# Side-chain substitutions in a minibinder against the acetolactate synthase small subunit

Target sequence: MSRHVLSVLVENEPGVLSRISGLFSGRGFNIESLNVGPTLERDVSLMTISTSAPEVIIEQIIKQLRKLVTVIKVVDMNEHKAVEREMVLVKVSAMDTSRAEILRIVDIFRCKVVDVAADELTIEATGNRDKVGAIIDLLRRFGIKEIARTGTVALKRSMQ

Starting minibinder: SDEADAEALRKAAARINDKKFAEWLEKQKEKFSPEEIERMKAIYEAIKAGDAKRLDEIVEEEYKEDPDSTSTLAVYQFIMSQ

Structure prediction before any mutation:
């Protein structure tokens, strides 16, 4: 059982997401995160899927993905050096007594305050999985009211 | 601003416990490199001294080496949990 990040280049058609998710659910494995966005080519999107499964199952899923007519390319990012990012929005309680502490954390860890209210702040954080998780854990003590996460997006690192 | 920075650092410093930090740091050697451990000591000392300038310098150096480093975060999590 290991976490895999799959990069799937797809034609942007209504049925594609349903077919892809079906490959995971059909084998009893969940998609932990899914990110989809357009590429520079019209009607082509890049899908980033994170999941945890045995290596044999990942190989089966990749083979099935490659058989789909709308799937152009599949890359297992675990086989490459990759840049992985996630953006999260966290709404935290920010009373007068805790506001200064929260703002210092935001400054130190290069987060952004994107909404301000009398008793709460909304914080944007971006980083890899470990950094984003650590920031969320640090903010938990103040009271997290809401959280929204993009899920992982990944690209292969450039060769130097 | 400066006022907010001073207040935040003062609150962090109030949570300082050298004995608990040393015990916690020993456990962190399983996860962090020797260089990261030394940085964590430096962060802790800067917070304890109320030295916001030194703290900012260390954090900047960490970011330049690895924007995704969690060593400073780990120290803050420890201090805030006290």
């Amino acid at each position: 059982m290991s976490r895999h990040v799959l990069s799937v280049l797809v034609e942007n058609e209504p049925g594609v997401l349903s077919r892809i998710s079906g490959l995971f659910s059909g084998r009893g494995f969940n998609i932990e995160s899914l990110n989809v966005g357009p590429t520079l080519e019209r009607d082509v999107s890049l899908m980033t899927i994170s999941t945890s499964a045995p290596e044999v199952i990942i190989e089966q899923i990749i083979k099935q993905l490659r058989k789909l007519v709308t799937v152009i390319k599949v890359v297992d990012m675990n086989e490459h050096k990759a840049v992985e990012r996630e953006m999260v929005l966290v709404k935290v309680s920010a009373m007068d007594t805790s506001r200064a502490e929260i703002l210092r954390i935001v400054d130190i860890f290069r987060c952004k305050v994107v909404d301000v209210a009398a008793d709460e702040l909304t914080i944007e954080a971006t980083g890899n999985r470990d950094k984003v998780g650590a920031i969320i854990d640090l903010l938990r003590r103040f009271g997290i009211k809401e959280i929204a996460r993009t899920g992982t997006v990944a690209l292969k690192r450039s060769m130097q | 601003s400066d006022e907010a920075d001073a207040e935040a650092l003062r609150k962090a410093a109030a949570r300082i416990n050298d004995k608990k930090f040393a015990e916690w740091l020993e456990k962190q050697k399983e996860k962090f490199s020797p260089e990261e451990i030394e940085r964590m000591k430096a962060i802790y000392e800067a917070i304890k001294a109320g030295d916001a300038k030194r703290l900012d310098e260390i954090v900047e150096e960490e970011y330049k080496e690895d924007p995704d480093s969690t060593s400073t975060l780990a120290v803050y999590q420890f201090i805030m949990s006290q």

No binding was measured, and all structures and outcomes described here were computed.

## S69Q and Q77A

All told, the S69Q/Q77A variant was predicted to bind more strongly than the starting design, and it became the template. In the loop before binder helix 5, Ser69 had made no stable contact. The longer Gln69 lay against target Phe109 and hydrogen-bonded to Lys131 and the Ile108 backbone. Within the helix, Ala77 gave up the hydrogen bond from Gln77 to the backbone of target Ala134 and only grazed Leu138. The new loop contacts plausibly outweighed this loss, although neither substitution was tested alone.

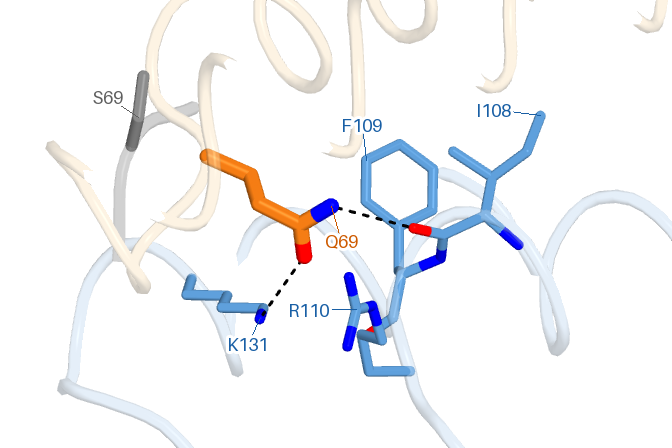
S69Q beside target Ile108, Phe109, Arg110 and Lys131, with the old side chain in gray, the new one in orange and target residues in blue. The close-ups each come from a single predicted structure, whose polar contacts are dashed; the text follows the consensus of the predictions, so the two can differ.

## Q69V and S81Y

Under Q69V and S81Y, predicted affinity fell sharply, and the template was retained. Val69 still touched target Phe109 but had no amide to sustain the hydrogen bonds of Gln69. Tyr81 reached the backbone of target Asp137, whereas Ser81 had only brushed Arg141. This apparently did not compensate, and salt bridges to target Arg104 and Arg85 also disappeared.

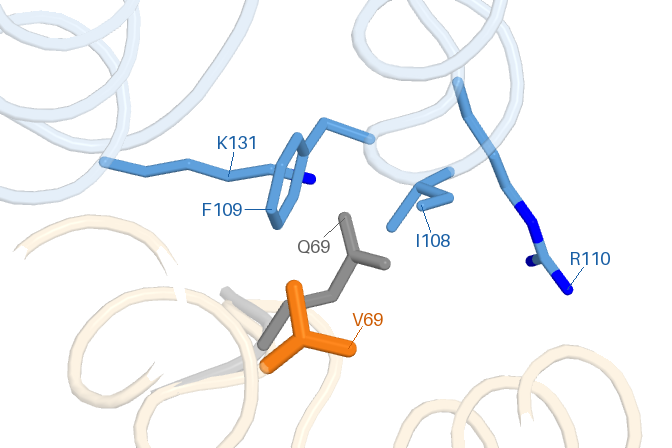
Q69V with target Ile108, Phe109, Arg110 and Lys131.

## P67Q and Q69A

The computed verdict on P67Q with Q69A was greatly reduced binding, and both were discarded. The variant could not be placed reliably on the target. Alanine could not reproduce the hydrogen bonds of Gln69, and replacing Pro67, whose backbone had bonded to target Lys131, may have loosened the binder loop.

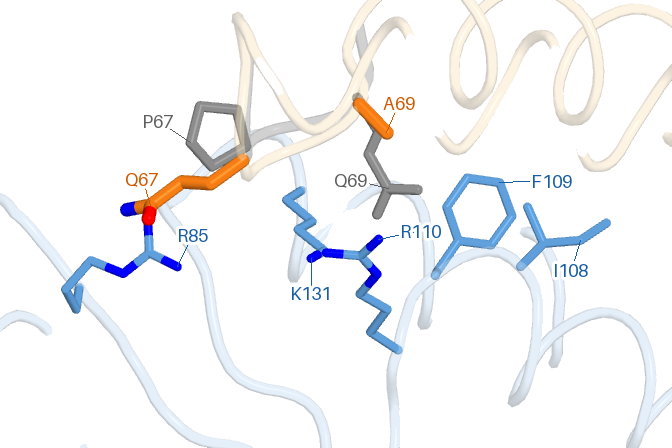
P67Q and Q69A near target Arg85, Phe109 and Lys131.

## V59M and T72F

The V59M/T72F variant was expected to bind far less tightly than the template and was dropped. Binder Val59 and Thr72 had rested against target Ile108 and Phe109, respectively. Larger side chains may have crowded this hydrophobic patch, but without a dependable model of the complex that remained conjecture.

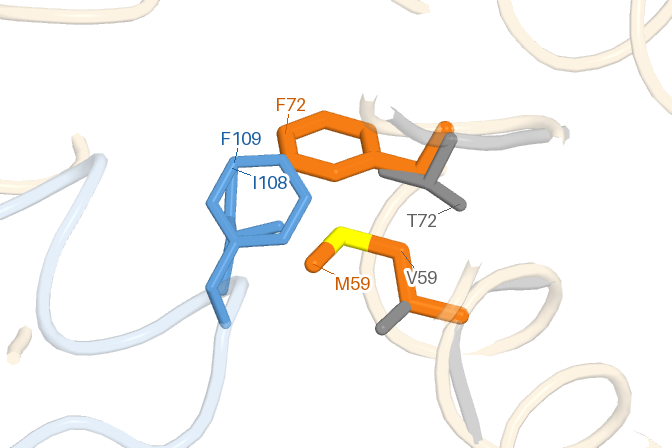
V59M and T72F, overlaid on the earlier design's pose, with target Ile108 and Phe109.

## Y63R and P67Y

With Y63R and P67Y, the modelled interface was poorer than that of the template, which stayed in place. Binder Tyr63 had lain against target Arg110. Arg63 kept that contact but brought positive charge close to both Arg110 and Lys131, probably at some cost. Tyr67 touched target Arg85, while the backbone hydrogen bond from Pro67 to Lys131 was lost.

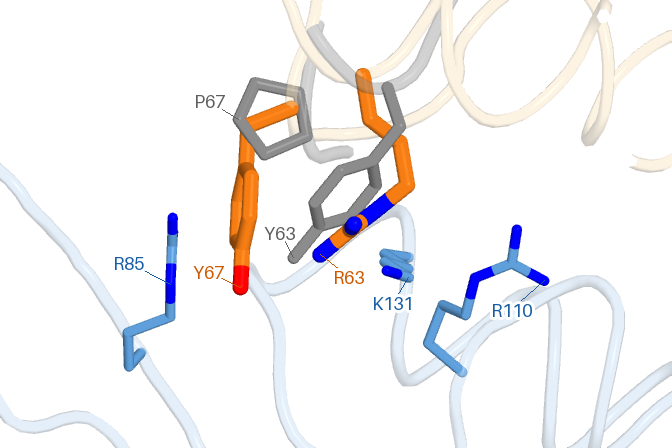
Y63R and P67Y with target Arg85, Arg110 and Lys131.

## D56Y and Y63E

Overall, the D56Y/Y63E variant was predicted to bind more weakly and was not kept. Glu63 formed a salt bridge with target Arg110, a seemingly suitable pairing. Tyr56, however, exchanged the salt bridge between Asp56 and target Arg104 for packing against Asp107 and Ile108. Losing that bridge, the Tyr63 ring, or both may have outweighed the gains.

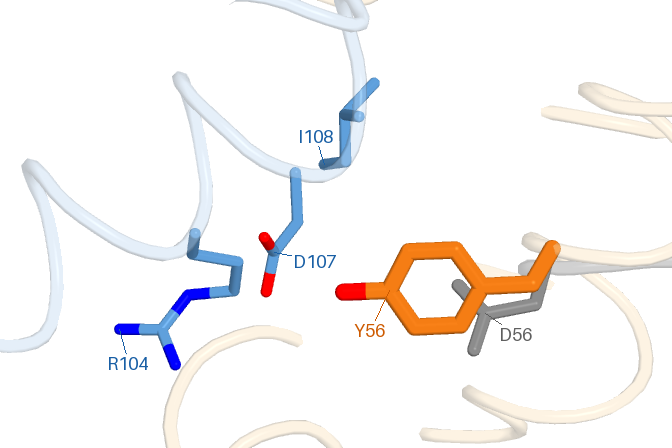
D56Y with target Arg104, Asp107 and Ile108.

## V59K and Y63E

Under V59K and Y63E, computed affinity dropped steeply, leaving the template unchanged. The binder adopted a different pose, in which neither new residue held a stable contact. Since Glu63 had reached target Arg110 in the preceding variant, the likelier disruption was the charged Lys59, placed where valine had met the hydrophobic target Ile108.

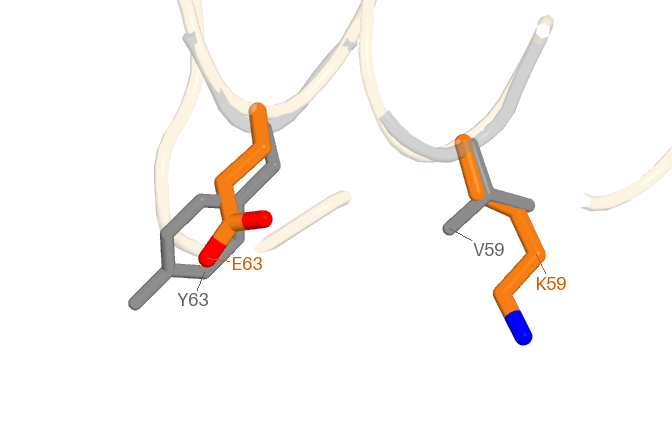
V59K and Y63E, with the old binder overlaid on the new pose and no target residue near enough to draw.

## E60I and Y63K

For E60I with Y63K, the prediction was much weaker binding, and the pair was set aside. No reliable pose emerged. Binder Glu60 had only grazed target Arg110 in the template, with Tyr63 lying against the same residue. Removing an acid and adding a base beside that arginine may have made the approach electrostatically unfavorable.

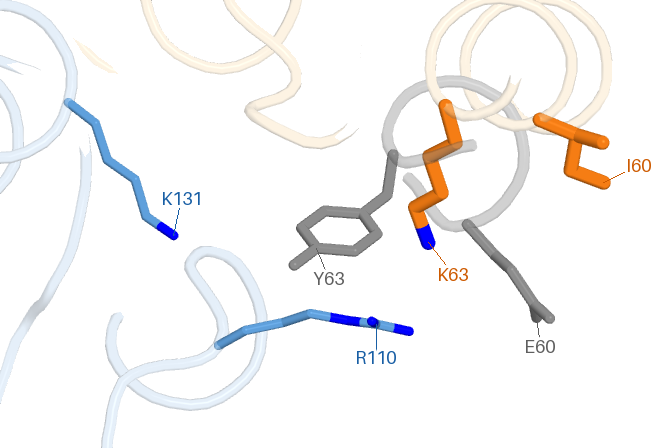
E60I and Y63K with target Arg110 and Lys131.

## Y63W and M80W

The Y63W/M80W variant was expected to bind less tightly than the template and was not adopted. Trp63 preserved the packing against target Arg110. Trp80 still met target Leu138 and Arg141, but lacked the Phe142 contact and the backbone hydrogen bond to Arg141 that Met80 had made. Binder Asp5 and Ala52 also lost their links to target Arg104, suggesting that the bulkier rings altered the fit more widely.

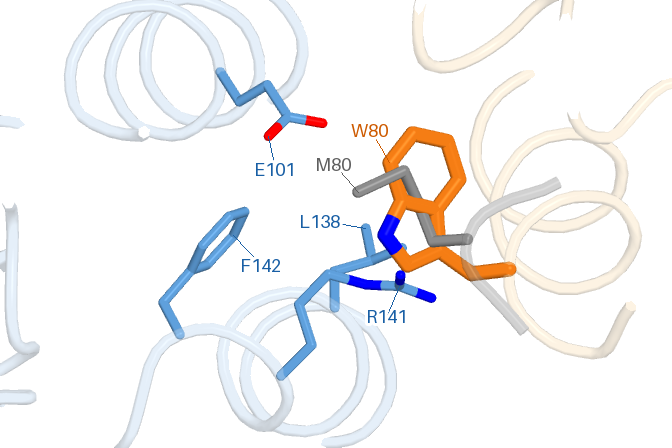
M80W with target Glu101, Leu138, Arg141 and Phe142.

## D5K and T72Y

The modelled interface with D5K and T72Y was far poorer than that of the template, so neither was retained. Asp5, in binder helix 1, had formed a salt bridge with target Arg104, whereas Lys5 found no stable partner. Tyr72 extended the Thr72 contact with target Phe109 to Ile108, but the pose shifted and binder Asp56 also lost Arg104. Charge reversal and added bulk were both plausible causes.

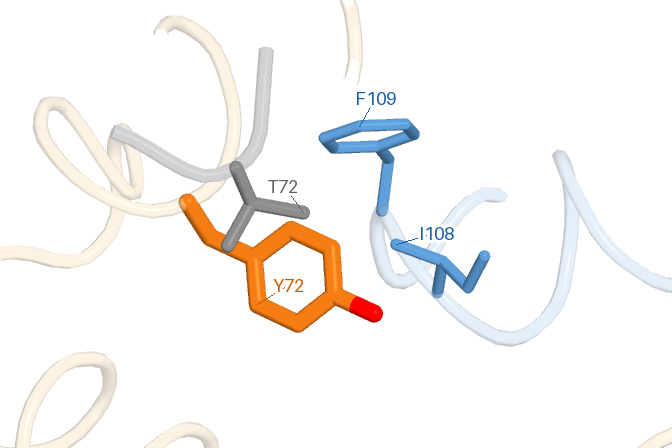
T72Y with target Ile108 and Phe109.

## D68G and M80L

Taken together, D68G and M80L were predicted to weaken binding greatly and were discarded. The complex could not be modelled with confidence. Glycine removed the salt bridge from binder Asp68 to target Arg85 and its hydrogen bond to Asn128, and may have made the loop more flexible. Leucine kept position 80 hydrophobic near target Leu138, but its contribution could not be separated.

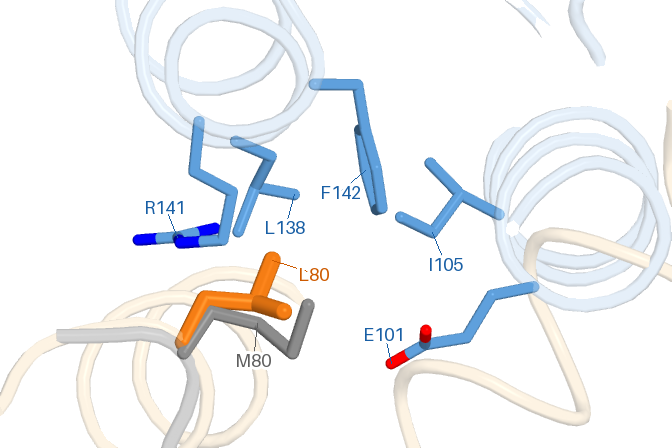
M80L, overlaid on the earlier design's pose, near target Leu138, Arg141 and Phe142.

## D2P

Under D2P, predicted affinity rose, and this variant became the template. Neither Asp2 nor Pro2, at the start of binder helix 1, had a stable contact with the target. Proline is often well accommodated in a first helical turn and may have steadied it. Backbone hydrogen bonds changed elsewhere, but the contacts offered no clear explanation.

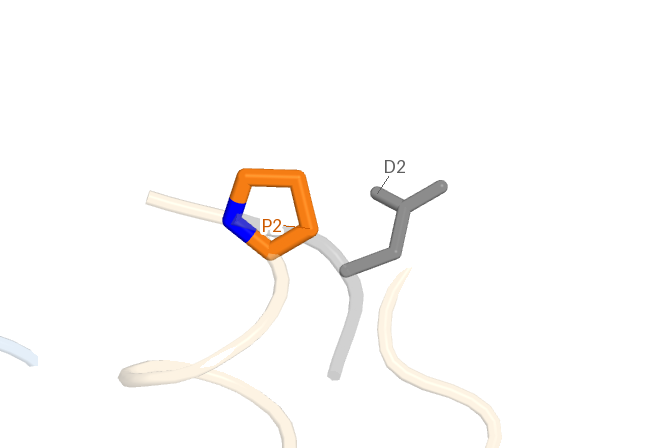
D2P, with no target residue near enough to draw.

## A12L and M80N

The computed verdict on A12L with M80N was improved binding, and both passed into the template. Asn80 stayed against target Leu138 and replaced the packing of Met80 against Arg141 with a hydrogen bond to the Asp137 backbone. Leu12, like Ala12, made no stable target contact, yet binder Ala8, Arg15 and Leu55 gained packing against target Glu101, Arg141 and Ile108, respectively. Leucine may have adjusted how the helices sat, although the credit could not be divided between the substitutions.

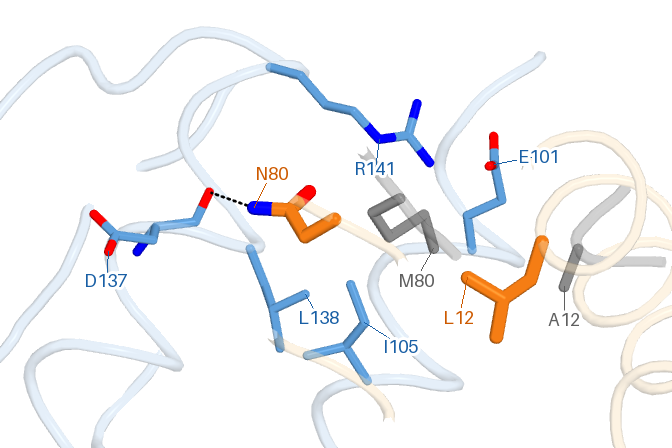
A12L and M80N with target Glu101, Asp137, Leu138 and Arg141.

## A4E

The A4E variant was expected to bind about as well as the template, which was kept. Both Ala4 and Glu4 in binder helix 1 merely brushed target Ala100, so the added charge apparently had little to act on.

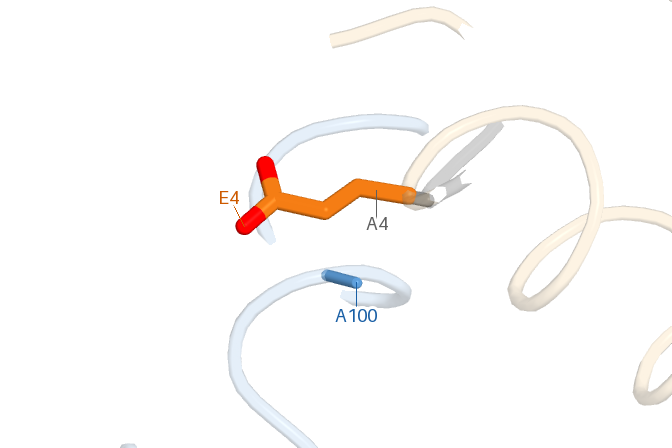
A4E with target Ala100.

## K11E and L73N

With K11E and L73N, the modelled interface was much poorer, and the template stood. Binder Lys11 had formed a salt bridge with target Glu101 and a hydrogen bond to the Thr97 backbone. Glu11 lost both and set like charges side by side. The polar Asn73 retained the contacts of Leu73 with target Lys131 and Ala134, but not Phe109. Either loss could have contributed.

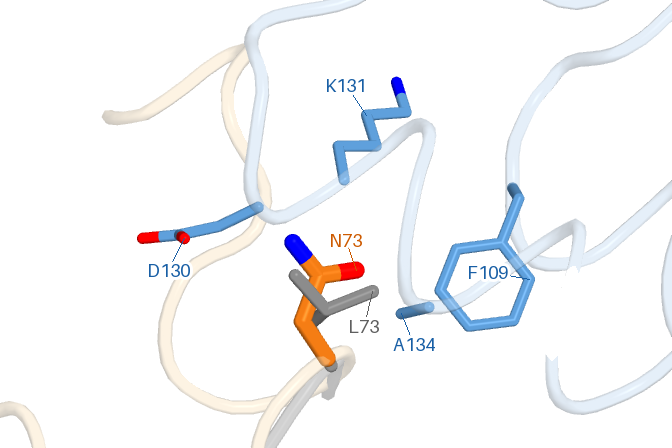
L73N with target Phe109, Asp130, Lys131 and Ala134.

## K11P and N80M

On balance, the K11P/N80M variant was predicted to bind more weakly and was not carried forward. Pro11 touched target Glu101 without the polar bonds of lysine, and may have distorted binder helix 1. Met80 regained target Arg141 but gave up the hydrogen bond to the Asp137 backbone. Because position 11 also changed, this reversion did not isolate the value of Asn80.

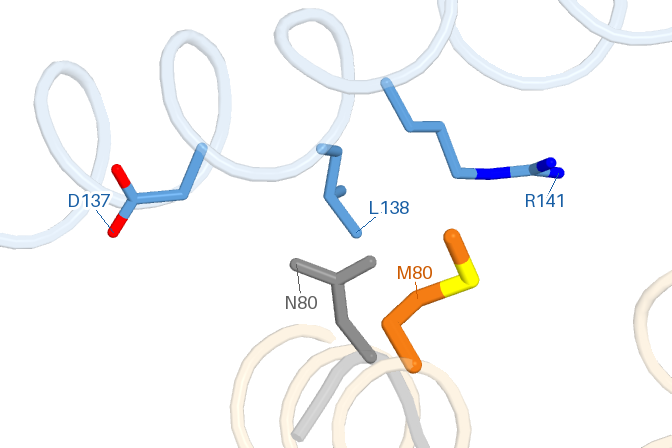
N80M with target Asp137, Leu138 and Arg141.

## The resulting design and the preferences of the target

The best design carried D2P, A12L, S69Q, Q77A and M80N. It was predicted to bind far better than the starting design, with a confidently modelled interface.

Final sequence: SPEADAEALRKLAARINDKKFAEWLEKQKEKFSPEEIERMKAIYEAIKAGDAKRLDEIVEEEYKEDPDQTSTLAVYAFINSQ

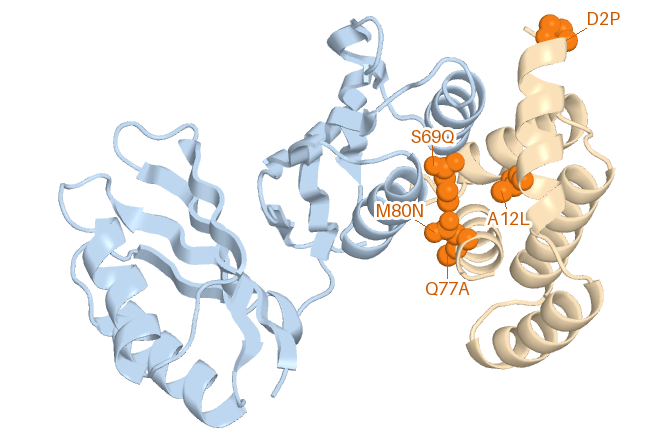
The final complex, with the target in pale blue, the binder in pale orange and side chains that differ from the start as orange spheres.

Since most substitutions were paired, preferences at single positions remained inferences. The predictions favored covering target Ile108, Phe109 and Leu138 with binder Leu55, Val59, Thr72, Leu73 and Tyr76, a largely hydrophobic set with compact side chains at 59 and 72. At the margins, they favored the amides of binder Gln69 and Asn80, which reached the target backbone at Ile108 and Asp137.

Complementary charges surrounded this patch. Binder Asp5 and Asp56 paired with target Arg104, binder Glu60 with target Arg110, binder Asp68 with target Arg85, and binder Lys11 with target Glu101. The predictions also favored keeping Tyr63 against target Arg110, Pro67 in the binder loop and, away from the interface, Pro2.

On the same computed evidence, the changes to avoid were removing or reversing those charges, placing basic residues beside target Arg110, losing the amide at binder position 69, and introducing aromatic bulk at 72, charge at 59 or polarity at 73.